The target is an AAA family ATPase from Methylobacterium, and the site in question asks a binder to solve two problems at once. Its center is greasy and aromatic: Trp176 and Leu180 on one helix, with Leu29 and Tyr30 nearby on another. Around that center sit charges of both signs, with Arg169, Arg177 and Arg183 close to Glu173 and Asp179, and a loop at the start of the chain, Met1 to Leu5, borders the patch. A binder has to cover the oily surface without burying a charge that lacks a partner, or setting like charges side by side.

Target sequence: MSITLTRYIALCGHPGSGKSTVQKILSDLYDVRPVDDGLPLRRIAVEQMGLTWNQVLTQAGKLETVEIAGRAWVVRDLLGQIGNRMEDLLGPHGIPFLCEQTVAGETGSFSFGSVRRDQGGYYKAKGGAVIGVRSPFAQPSRYEFDRFDESLVDVWIDNDGVSLEALQREVCEAMWRLDLMTRTARTA

The starting binder is a small protein of 64 residues. Its first helix carries Leu15, Tyr19, Leu22 and Lys23 toward the target, a loop follows with Phe26 and Ile29, and a second helix presents Ile31, Leu34, Val35, Pro38, Lys39, Leu42, Glu43 and Leu46. This is the first baseline, and each variant below is compared with the best design so far.

Starting binder sequence: MKIDENKELTKKEALEVGYRFLKEQFKKISIKKLVYVPKETLEAVLEGKVKTEKEVKELVKKLA

Folding the sequences together gives this model.
Amino acid sequence: MSITLTRYIALCGHPGSGKSTVQKILSDLYDVRPVDDGLPLRRIAVEQMGLTWNQVLTQAGKLETVEIAGRAWVVRDLLGQIGNRMEDLLGPHGIPFLCEQTVAGETGSFSFGSVRRDQGGYYKAKGGAVIGVRSPFAQPSRYEFDRFDESLVDVWIDNDGVSLEALQREVCEAMWRLDLMTRTARTA
Amino acid sequence: MKIDENKELTKKEALEVGYRFLKEQFKKISIKKLVYVPKETLEAVLEGKVKTEKEVKELVKKLA
């Protein structure tokens, strides 16, 4: 029997709030597999545009300049443009849609670690849940594209930075709250 | 202490009792058990295996 009933767990939070650590805890304790939110875009760049995995995955690689069809691009900027064109084509939930496709044939539960703006709504419409991760040491980004709609958050995890064990306990409580909400929602 | 711990509760009431009691105990329960104790408690309530405040609390203590 699955440890969690929720197939999709979207993680929202400000930069540096601890989302990647929460993803790892969810994987280690609940067998919730982490998904790279940028993977659909990285695949297009590598498989169709001639970039290497090192270029799209590493900080140093993303600063490289490449020439594609006679035009020069900084890799980071190219990945951003691919993402913008996918949203233009598929709408504001285009990136979550593409991420869902990467796991479409797989069983089990998945976490998405970089859910922004109203993207959590996509996962919730599919029966998923949104966990907000916040920390006193993580401040809101100045950039609108890094923000997220807090009204979509089903449960909050407070990451006070004290210890891994403290964060693990917060994750366990959040998962219990989600399970309770899921099992009781059909009676409302 | 005023509540009758042996009064049969609705499922909703029993779930709330379980949540409140387990939340009070979270810091004392090992991480490995925190993955399963809440799930098993919730399932026992929904299946009607525990129906009173005393039974819910005893189950949490037993699983912890």

Both the structures and the changes in affinity are computed, by a model that scores predicted interfaces; nothing here is measured.

The first variant makes two mutations at the start of the binder's second helix: leucine in place of Ile31 and phenylalanine in place of Leu34. Together they are expected to reduce affinity greatly, so the baseline stands. In the baseline, Ile31 lies against the target's Leu29, Glu165, Gln168 and Arg169, while Leu34 covers Arg169 and Cys172. The model cannot place the variant with confidence, so its new contacts are unknown. One possible reason is size: phenylalanine is bulkier than leucine and may not fit in the same space.

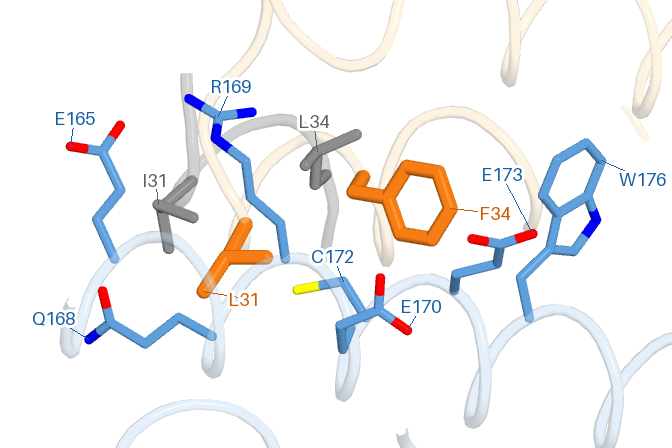
Close-up of leucine in place of Ile31 and phenylalanine in place of Leu34, with the earlier side chains in gray, the new ones in orange and target residues including Gln168, Arg169 and Cys172 in blue. Throughout, dashed lines are the polar contacts of just the one model drawn; a bond that most other predictions lack is treated as absent in the text.

Next, phenylalanine in place of Tyr19, midway along the first helix, is paired with methionine in place of Pro38 on the second. Predicted affinity falls, and the baseline is kept. Tyr19 hydrogen-bonds to the target's Glu173 and rests on Trp176 and Arg177. Phenylalanine still touches Glu173 and Trp176, but it has no hydroxyl, so the hydrogen bond is gone. Met38 keeps Pro38's contact with Trp176 and adds Cys172. The lost polar contact probably matters, though the pair cannot be separated.

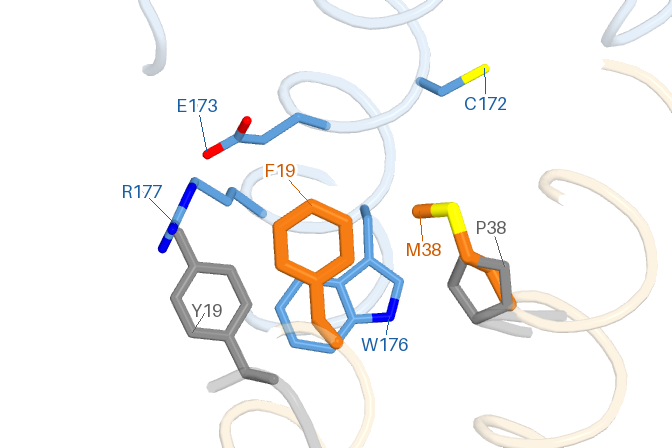
Close-up of phenylalanine in place of Tyr19 and methionine in place of Pro38, near the target's Cys172, Glu173, Trp176 and Arg177.

The following variant puts arginine in place of Ile29, in the loop between the helices, and histidine in place of Tyr36 on the second helix. A large loss of affinity is predicted, and the baseline does not change. Ile29 uses its backbone, not its side chain, to hydrogen-bond to the target's Arg169, and Tyr36 only grazes Ile3. No reliable pose emerges for the variant. A likely factor is charge, since Arg29 brings a second positive group close to Arg169.

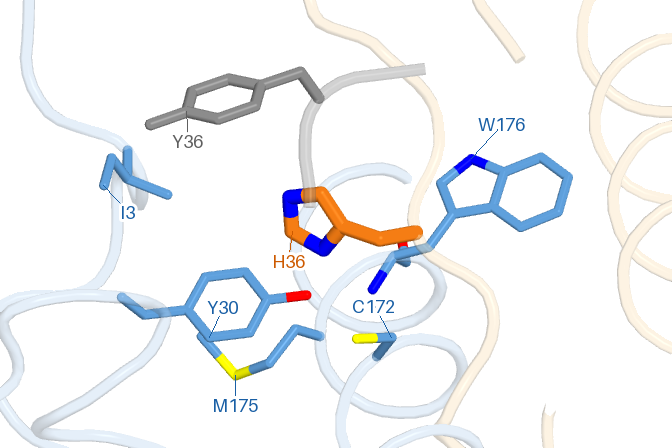
Close-up of histidine in place of Tyr36, with the target's Ile3, Tyr30, Cys172, Met175 and Trp176.

Glutamate in place of Tyr19 now comes with alanine in place of Ile31. This variant too is expected to reduce affinity severely, and the baseline remains. The mutations remove the tyrosine that bonds to Glu173 and the broad side chain that covers Leu29, Glu165, Gln168 and Arg169. The variant's own contacts cannot be read with confidence. Still, a negative side chain at position 19 would probably be unwelcome near the target's acidic Glu173.

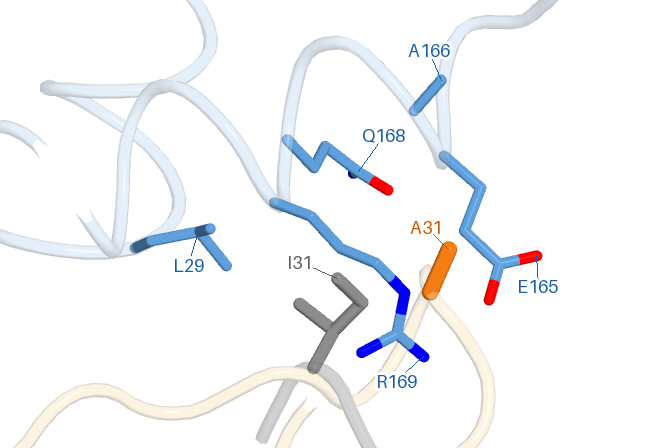
Close-up of alanine in place of Ile31, beside the target's Leu29, Glu165, Gln168 and Arg169.

In the loop, methionine replaces Phe26, and on the second helix leucine replaces Pro38. Predicted affinity falls, so neither mutation is carried forward. Met26 keeps the backbone hydrogen bond to the target's Arg169, and Leu38 touches Cys172 as well as Trp176. Elsewhere, Tyr19 loses its contact with Arg177. The contacts do not fully explain the decline: the oily side chain at position 38 reaches more of the target, yet the design is no better for it.

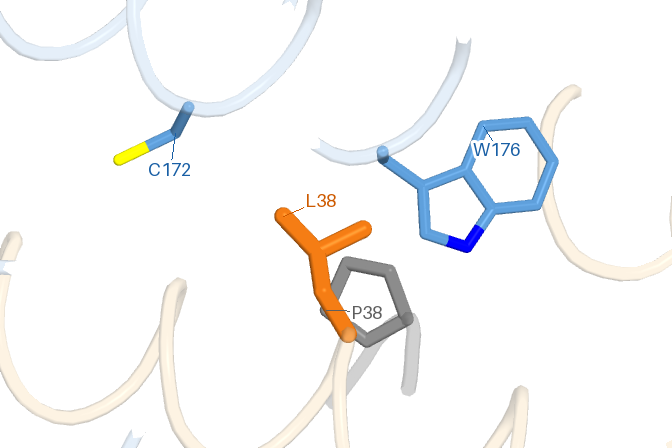
Close-up of leucine in place of Pro38, with the target's Cys172 and Trp176.

Two interface positions change in the next variant, with glutamate in place of Ile29 and tyrosine in place of Leu34. Affinity is expected to drop steeply, and the baseline holds. Leu34 sits against the target's Arg169 and Cys172, and Ile29 offers its backbone to Arg169. The variant has no dependable pose, so it cannot show which change does the harm. Tyrosine is larger and more polar than leucine, which may suit this close-packed spot poorly.

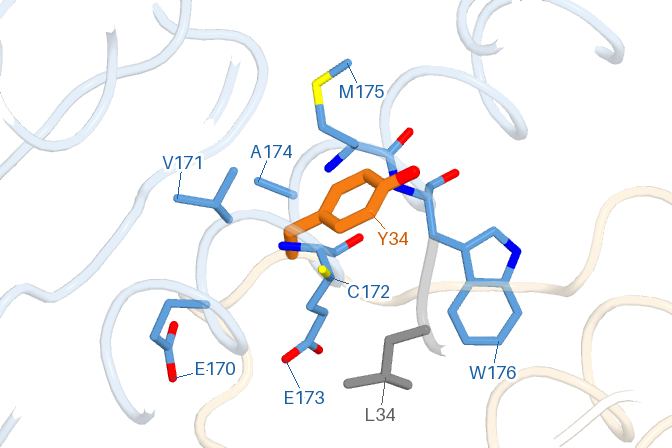
Close-up of tyrosine in place of Leu34, near the target's Cys172, Glu173, Met175 and Trp176.

Leucine in place of Pro38 returns, this time beside leucine in place of Lys27 in the loop. Again predicted affinity falls, and the baseline is retained. Position 27 makes only slight contact with the target's Arg169 before and after. Leu38 stays on Trp176, as Pro38 does, while Lys12 gains Leu180 and Tyr19 loses Arg177. Swapping one nonpolar side chain for another at position 38 apparently brings little, though the change at Lys27 may also contribute.

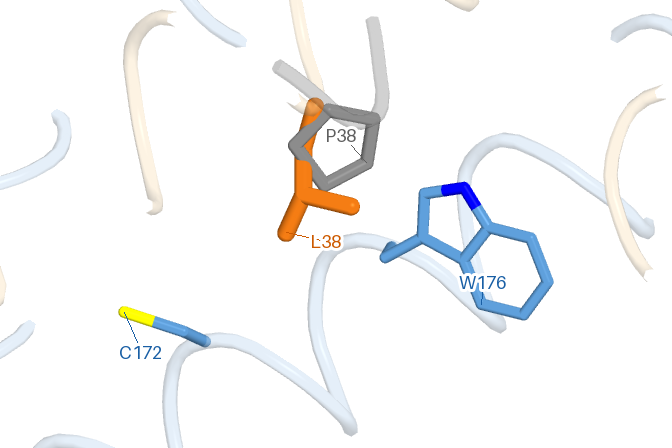
Close-up of leucine in place of Pro38, shown with the target's Cys172 and Trp176.

Position 19 is tested once more, with leucine in place of Tyr19 and valine in place of Ile29. The outcome is a sharp predicted fall in affinity, leaving the baseline as it is. Leucine can be oily against the target's Trp176, but it cannot form the hydrogen bond that Tyr19 makes to Glu173. That loss is a plausible reason, but the model gives no trustworthy pose, and the valine's share is not isolated.

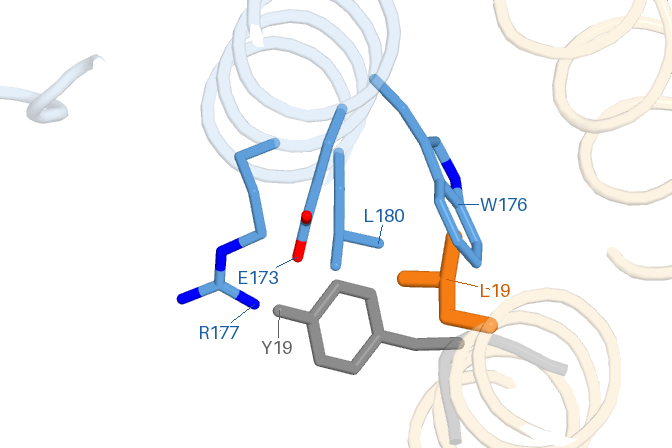
Close-up of leucine in place of Tyr19, near the target's Glu173, Trp176, Arg177 and Leu180.

Then come alanine in place of Phe26 and isoleucine in place of Leu42, the latter farther along the second helix. Predicted affinity falls a long way, and the baseline stays. Phe26 hydrogen-bonds to Arg169 through its backbone, and Leu42 lies against the target's Asp179 and Arg183. The variant's contacts are uncertain. Alanine removes most of a large aromatic side chain, which may weaken the loop, but this is only an inference.

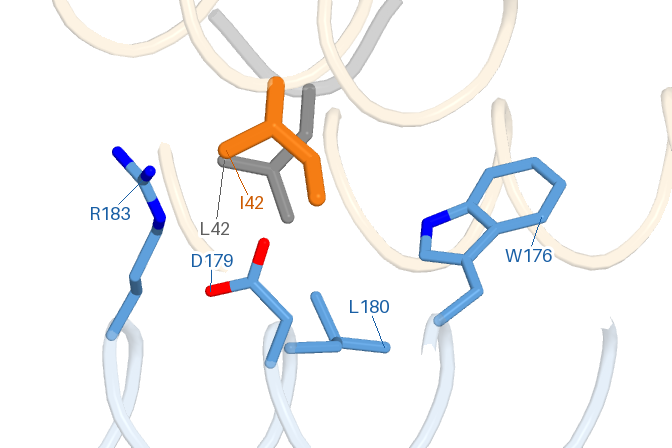
Close-up of isoleucine in place of Leu42, with the target's Trp176, Asp179, Leu180 and Arg183.

Two neighbors in the loop mutate next: arginine in place of Lys27 and glycine in place of Ser30. The variant is expected to reduce affinity greatly, and the baseline is unchanged. Both original residues make only slight contact with the target's Arg169, so little direct contact is at stake. With no confident placement, the contacts cannot explain the result. Glycine's flexibility may loosen the loop.

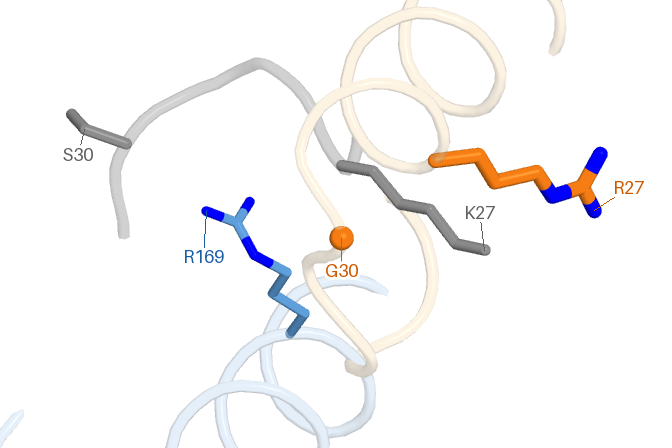
Close-up of arginine in place of Lys27 and glycine in place of Ser30, beside the target's Arg169.

Valine in place of Ile29 appears again, now with arginine in place of Leu42. This combination is expected to enhance affinity, and it becomes the new baseline, carrying Val29 and Arg42. Val29 keeps the backbone hydrogen bond to the target's Arg169. Arg42 changes more: where Leu42 lay against Asp179 and Arg183, its side chain forms a salt bridge with Asp179, hydrogen-bonds to the backbone of Ser2 and Ile3, and touches Leu5. Pairing a positive charge with Asp179 is the likeliest source of the gain, though the mutations arrive together.

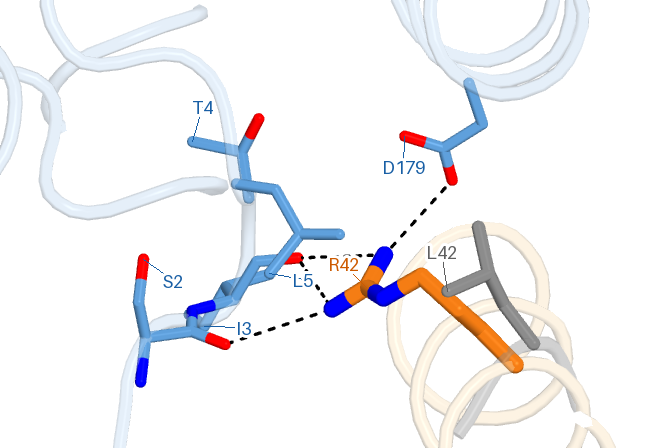
Close-up of arginine in place of Leu42, with the target's Ser2, Ile3, Thr4, Leu5 and Asp179.

Against this baseline, tryptophan in place of Lys12 on the first helix joins histidine in place of Arg42. Predicted affinity falls, and Arg42 remains in the baseline. His42 hydrogen-bonds to the target's Trp176 and Asp179 but gives up the salt bridge and the contacts with the Ser2 to Leu5 loop. Trp12 trades Thr184 for Thr187. Histidine is shorter than arginine and usually less charged, which may explain the weaker hold.

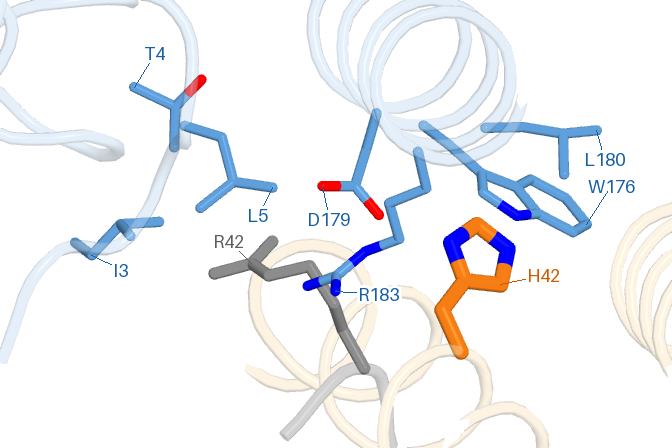
Close-up of histidine in place of Arg42, near the target's Ile3, Leu5, Trp176, Asp179 and Arg183.

The next pair is serine in place of Thr10, ahead of the first helix's contact positions, and glutamine in place of Pro38. Predicted affinity rises, and both mutations enter the baseline. Residue 10 has no steady target contact in either form. Gln38, by contrast, hydrogen-bonds to the target's Tyr30, Trp176 and Asp179 and to the backbone of Met175, while still resting on Tyr30 and Trp176. A side chain both polar and able to lie on an aromatic ring seems to suit this mixed spot.

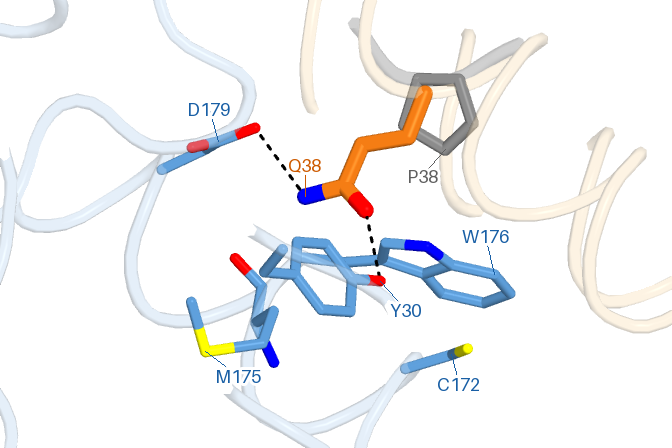
Close-up of glutamine in place of Pro38, with the target's Tyr30, Cys172, Met175, Trp176 and Asp179.

Isoleucine in place of Glu8 is now combined with glutamate in place of Tyr19. A severe loss of affinity is predicted, so the baseline persists. Residue 8 touches nothing steadily. In the current baseline Tyr19 hydrogen-bonds to the target's Asp179 and covers Trp176 and Leu180. Glu19 keeps Trp176 and gains a salt bridge with Arg177, but loses Asp179 and Leu180, and Gln38 loses its bond to Trp176. The new ion pair evidently does not compensate in the model.

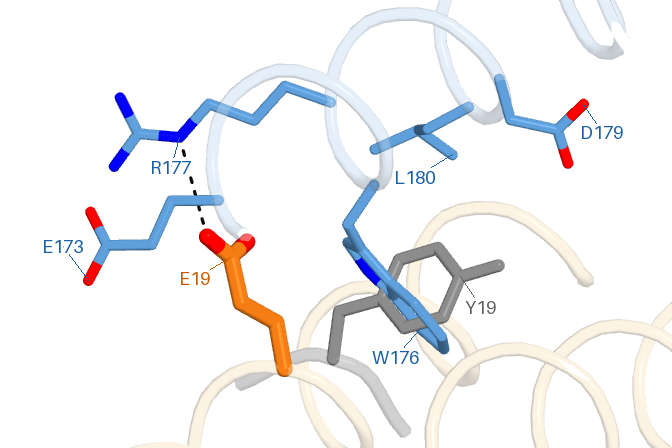
Close-up of glutamate in place of Tyr19, near the target's Glu173, Trp176, Arg177, Asp179 and Leu180.

Glutamate in place of Tyr19 comes back with a different partner, alanine in place of its neighbor Gly18. Once more affinity is expected to fall steeply, and the baseline keeps Tyr19. Ala18 gains a contact with the target's Trp176, and Glu19 again pairs with Arg177. But Glu19 also sits close to Glu173, where like charges repel, and the hydrogen bond to Asp179 is gone. That repulsion is a reasonable explanation.

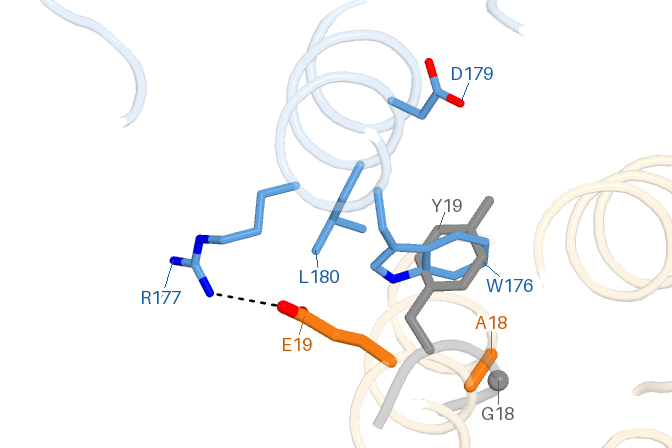
Close-up of alanine in place of Gly18 and glutamate in place of Tyr19, with the target's Trp176, Arg177, Asp179 and Leu180.

Here glutamine replaces Val29 in the loop and valine replaces Gln38 on the second helix. Predicted affinity falls sharply, and the baseline is kept. Gln29 preserves the backbone hydrogen bond to the target's Arg169. Val38 still touches Trp176 but cannot hydrogen-bond to Tyr30, Trp176, Asp179 or the backbone of Met175. Losing that polar network is the likely cause, although Ile31 also loses Leu29 and Glu165.

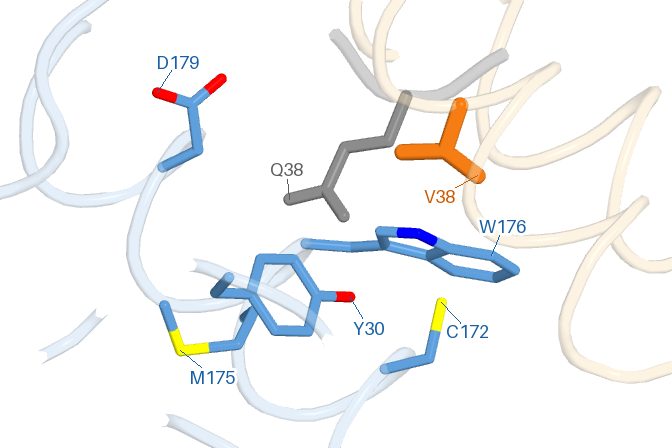
Close-up of valine in place of Gln38, beside the target's Tyr30, Cys172, Met175, Trp176 and Asp179.

Leucine in place of Glu16 on the first helix is tried with alanine in place of Ile31. Predicted affinity rises, and the baseline takes on Leu16 and Ala31. Leu16 rests on the target's Leu180, as Glu16 did, but now matches oil with oil, which may help. Ala31 keeps only Gln168 of Ile31's former contacts, so its own effect is unclear. In the loop, the backbone bond to Arg169 passes from Val29 to Lys27.

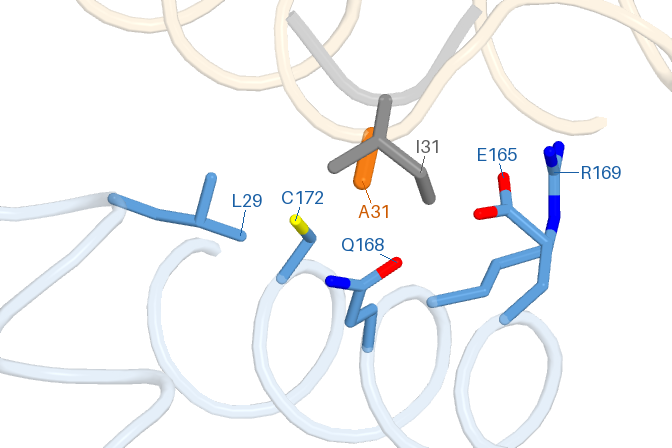
Close-up of alanine in place of Ile31, with the target's Leu29, Glu165, Gln168, Arg169 and Cys172.

Histidine in place of Lys27 and methionine in place of Glu43 make up the next variant. It is expected to reduce affinity strongly, and the baseline is not replaced. His27 loses the backbone hydrogen bond to the target's Arg169, which Val29 takes up again, while Phe26 gains Arg169 and Trp176. Met43 only brushes Met1, where Glu43 makes fuller contact. These shifts are modest beside the predicted loss, so the contacts leave much of it unexplained.

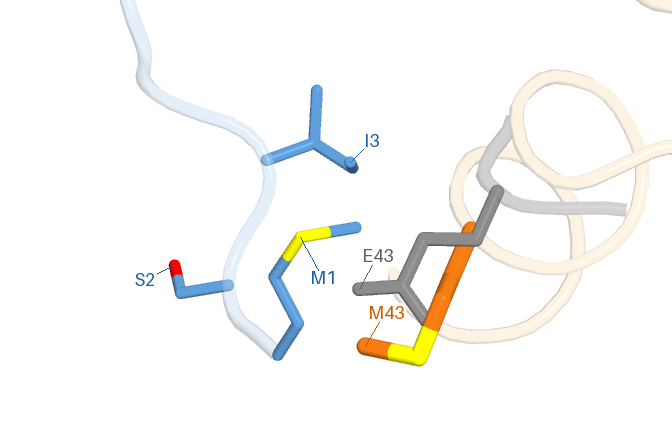
Close-up of methionine in place of Glu43, near the target's Met1, Ser2 and Ile3.

The best design overall is therefore the last baseline, with Ser10, Leu16, Val29, Ala31, Gln38 and Arg42. Its predicted affinity is far higher than that of the starting binder.

Best binder sequence: MKIDENKELSKKEALLVGYRFLKEQFKKVSAKKLVYVQKETREAVLEGKVKTEKEVKELVKKLA

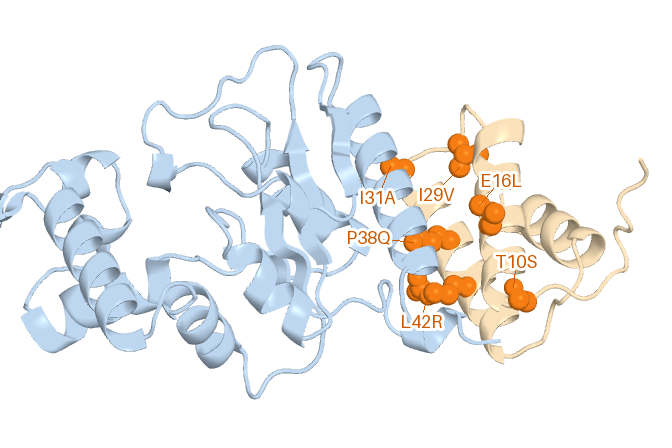
The whole complex, with the target in pale blue, the binder in pale orange and the side chains that differ from the start as orange spheres.

What the predictions favor is a binder that covers the oily center and answers the polar groups around it. On the first helix, position 19 wants tyrosine, which can rest on the target's Trp176 and hydrogen-bond to a nearby acid. Phenylalanine, leucine and glutamate all accompany losses there, and glutamate does so with every partner tried. Leu16 suits Leu180, and Leu22 and Lys23 continue the contact with Trp176, Lys23 also pairing with Glu173.

On the second helix, position 38 favors glutamine, which is polar yet able to lie on Trp176; proline, methionine, leucine and valine all appear in weaker designs. Position 42 favors arginine, whose charge answers Asp179 and whose length reaches the loop at the start of the target; histidine and isoleucine appear only in variants that lose. Leu34 is best left alone, since both larger aromatic replacements come with large losses. Alanine at position 31 is tolerated in the best design, but its benefit is not separated from that of Leu16.

In the loop, the backbone contact with Arg169 recurs, but keeping it does not guarantee a good design. Valine at position 29 is acceptable in the right company, while the charged residues and glutamine tried there all come with large losses. The things to avoid are a negative charge near Glu173 and Asp179, a purely oily side chain where Gln38 bonds, and extra bulk at Leu34. Because mutations were tested in pairs, these lessons are guides, and only experiment can show whether any of these designs binds.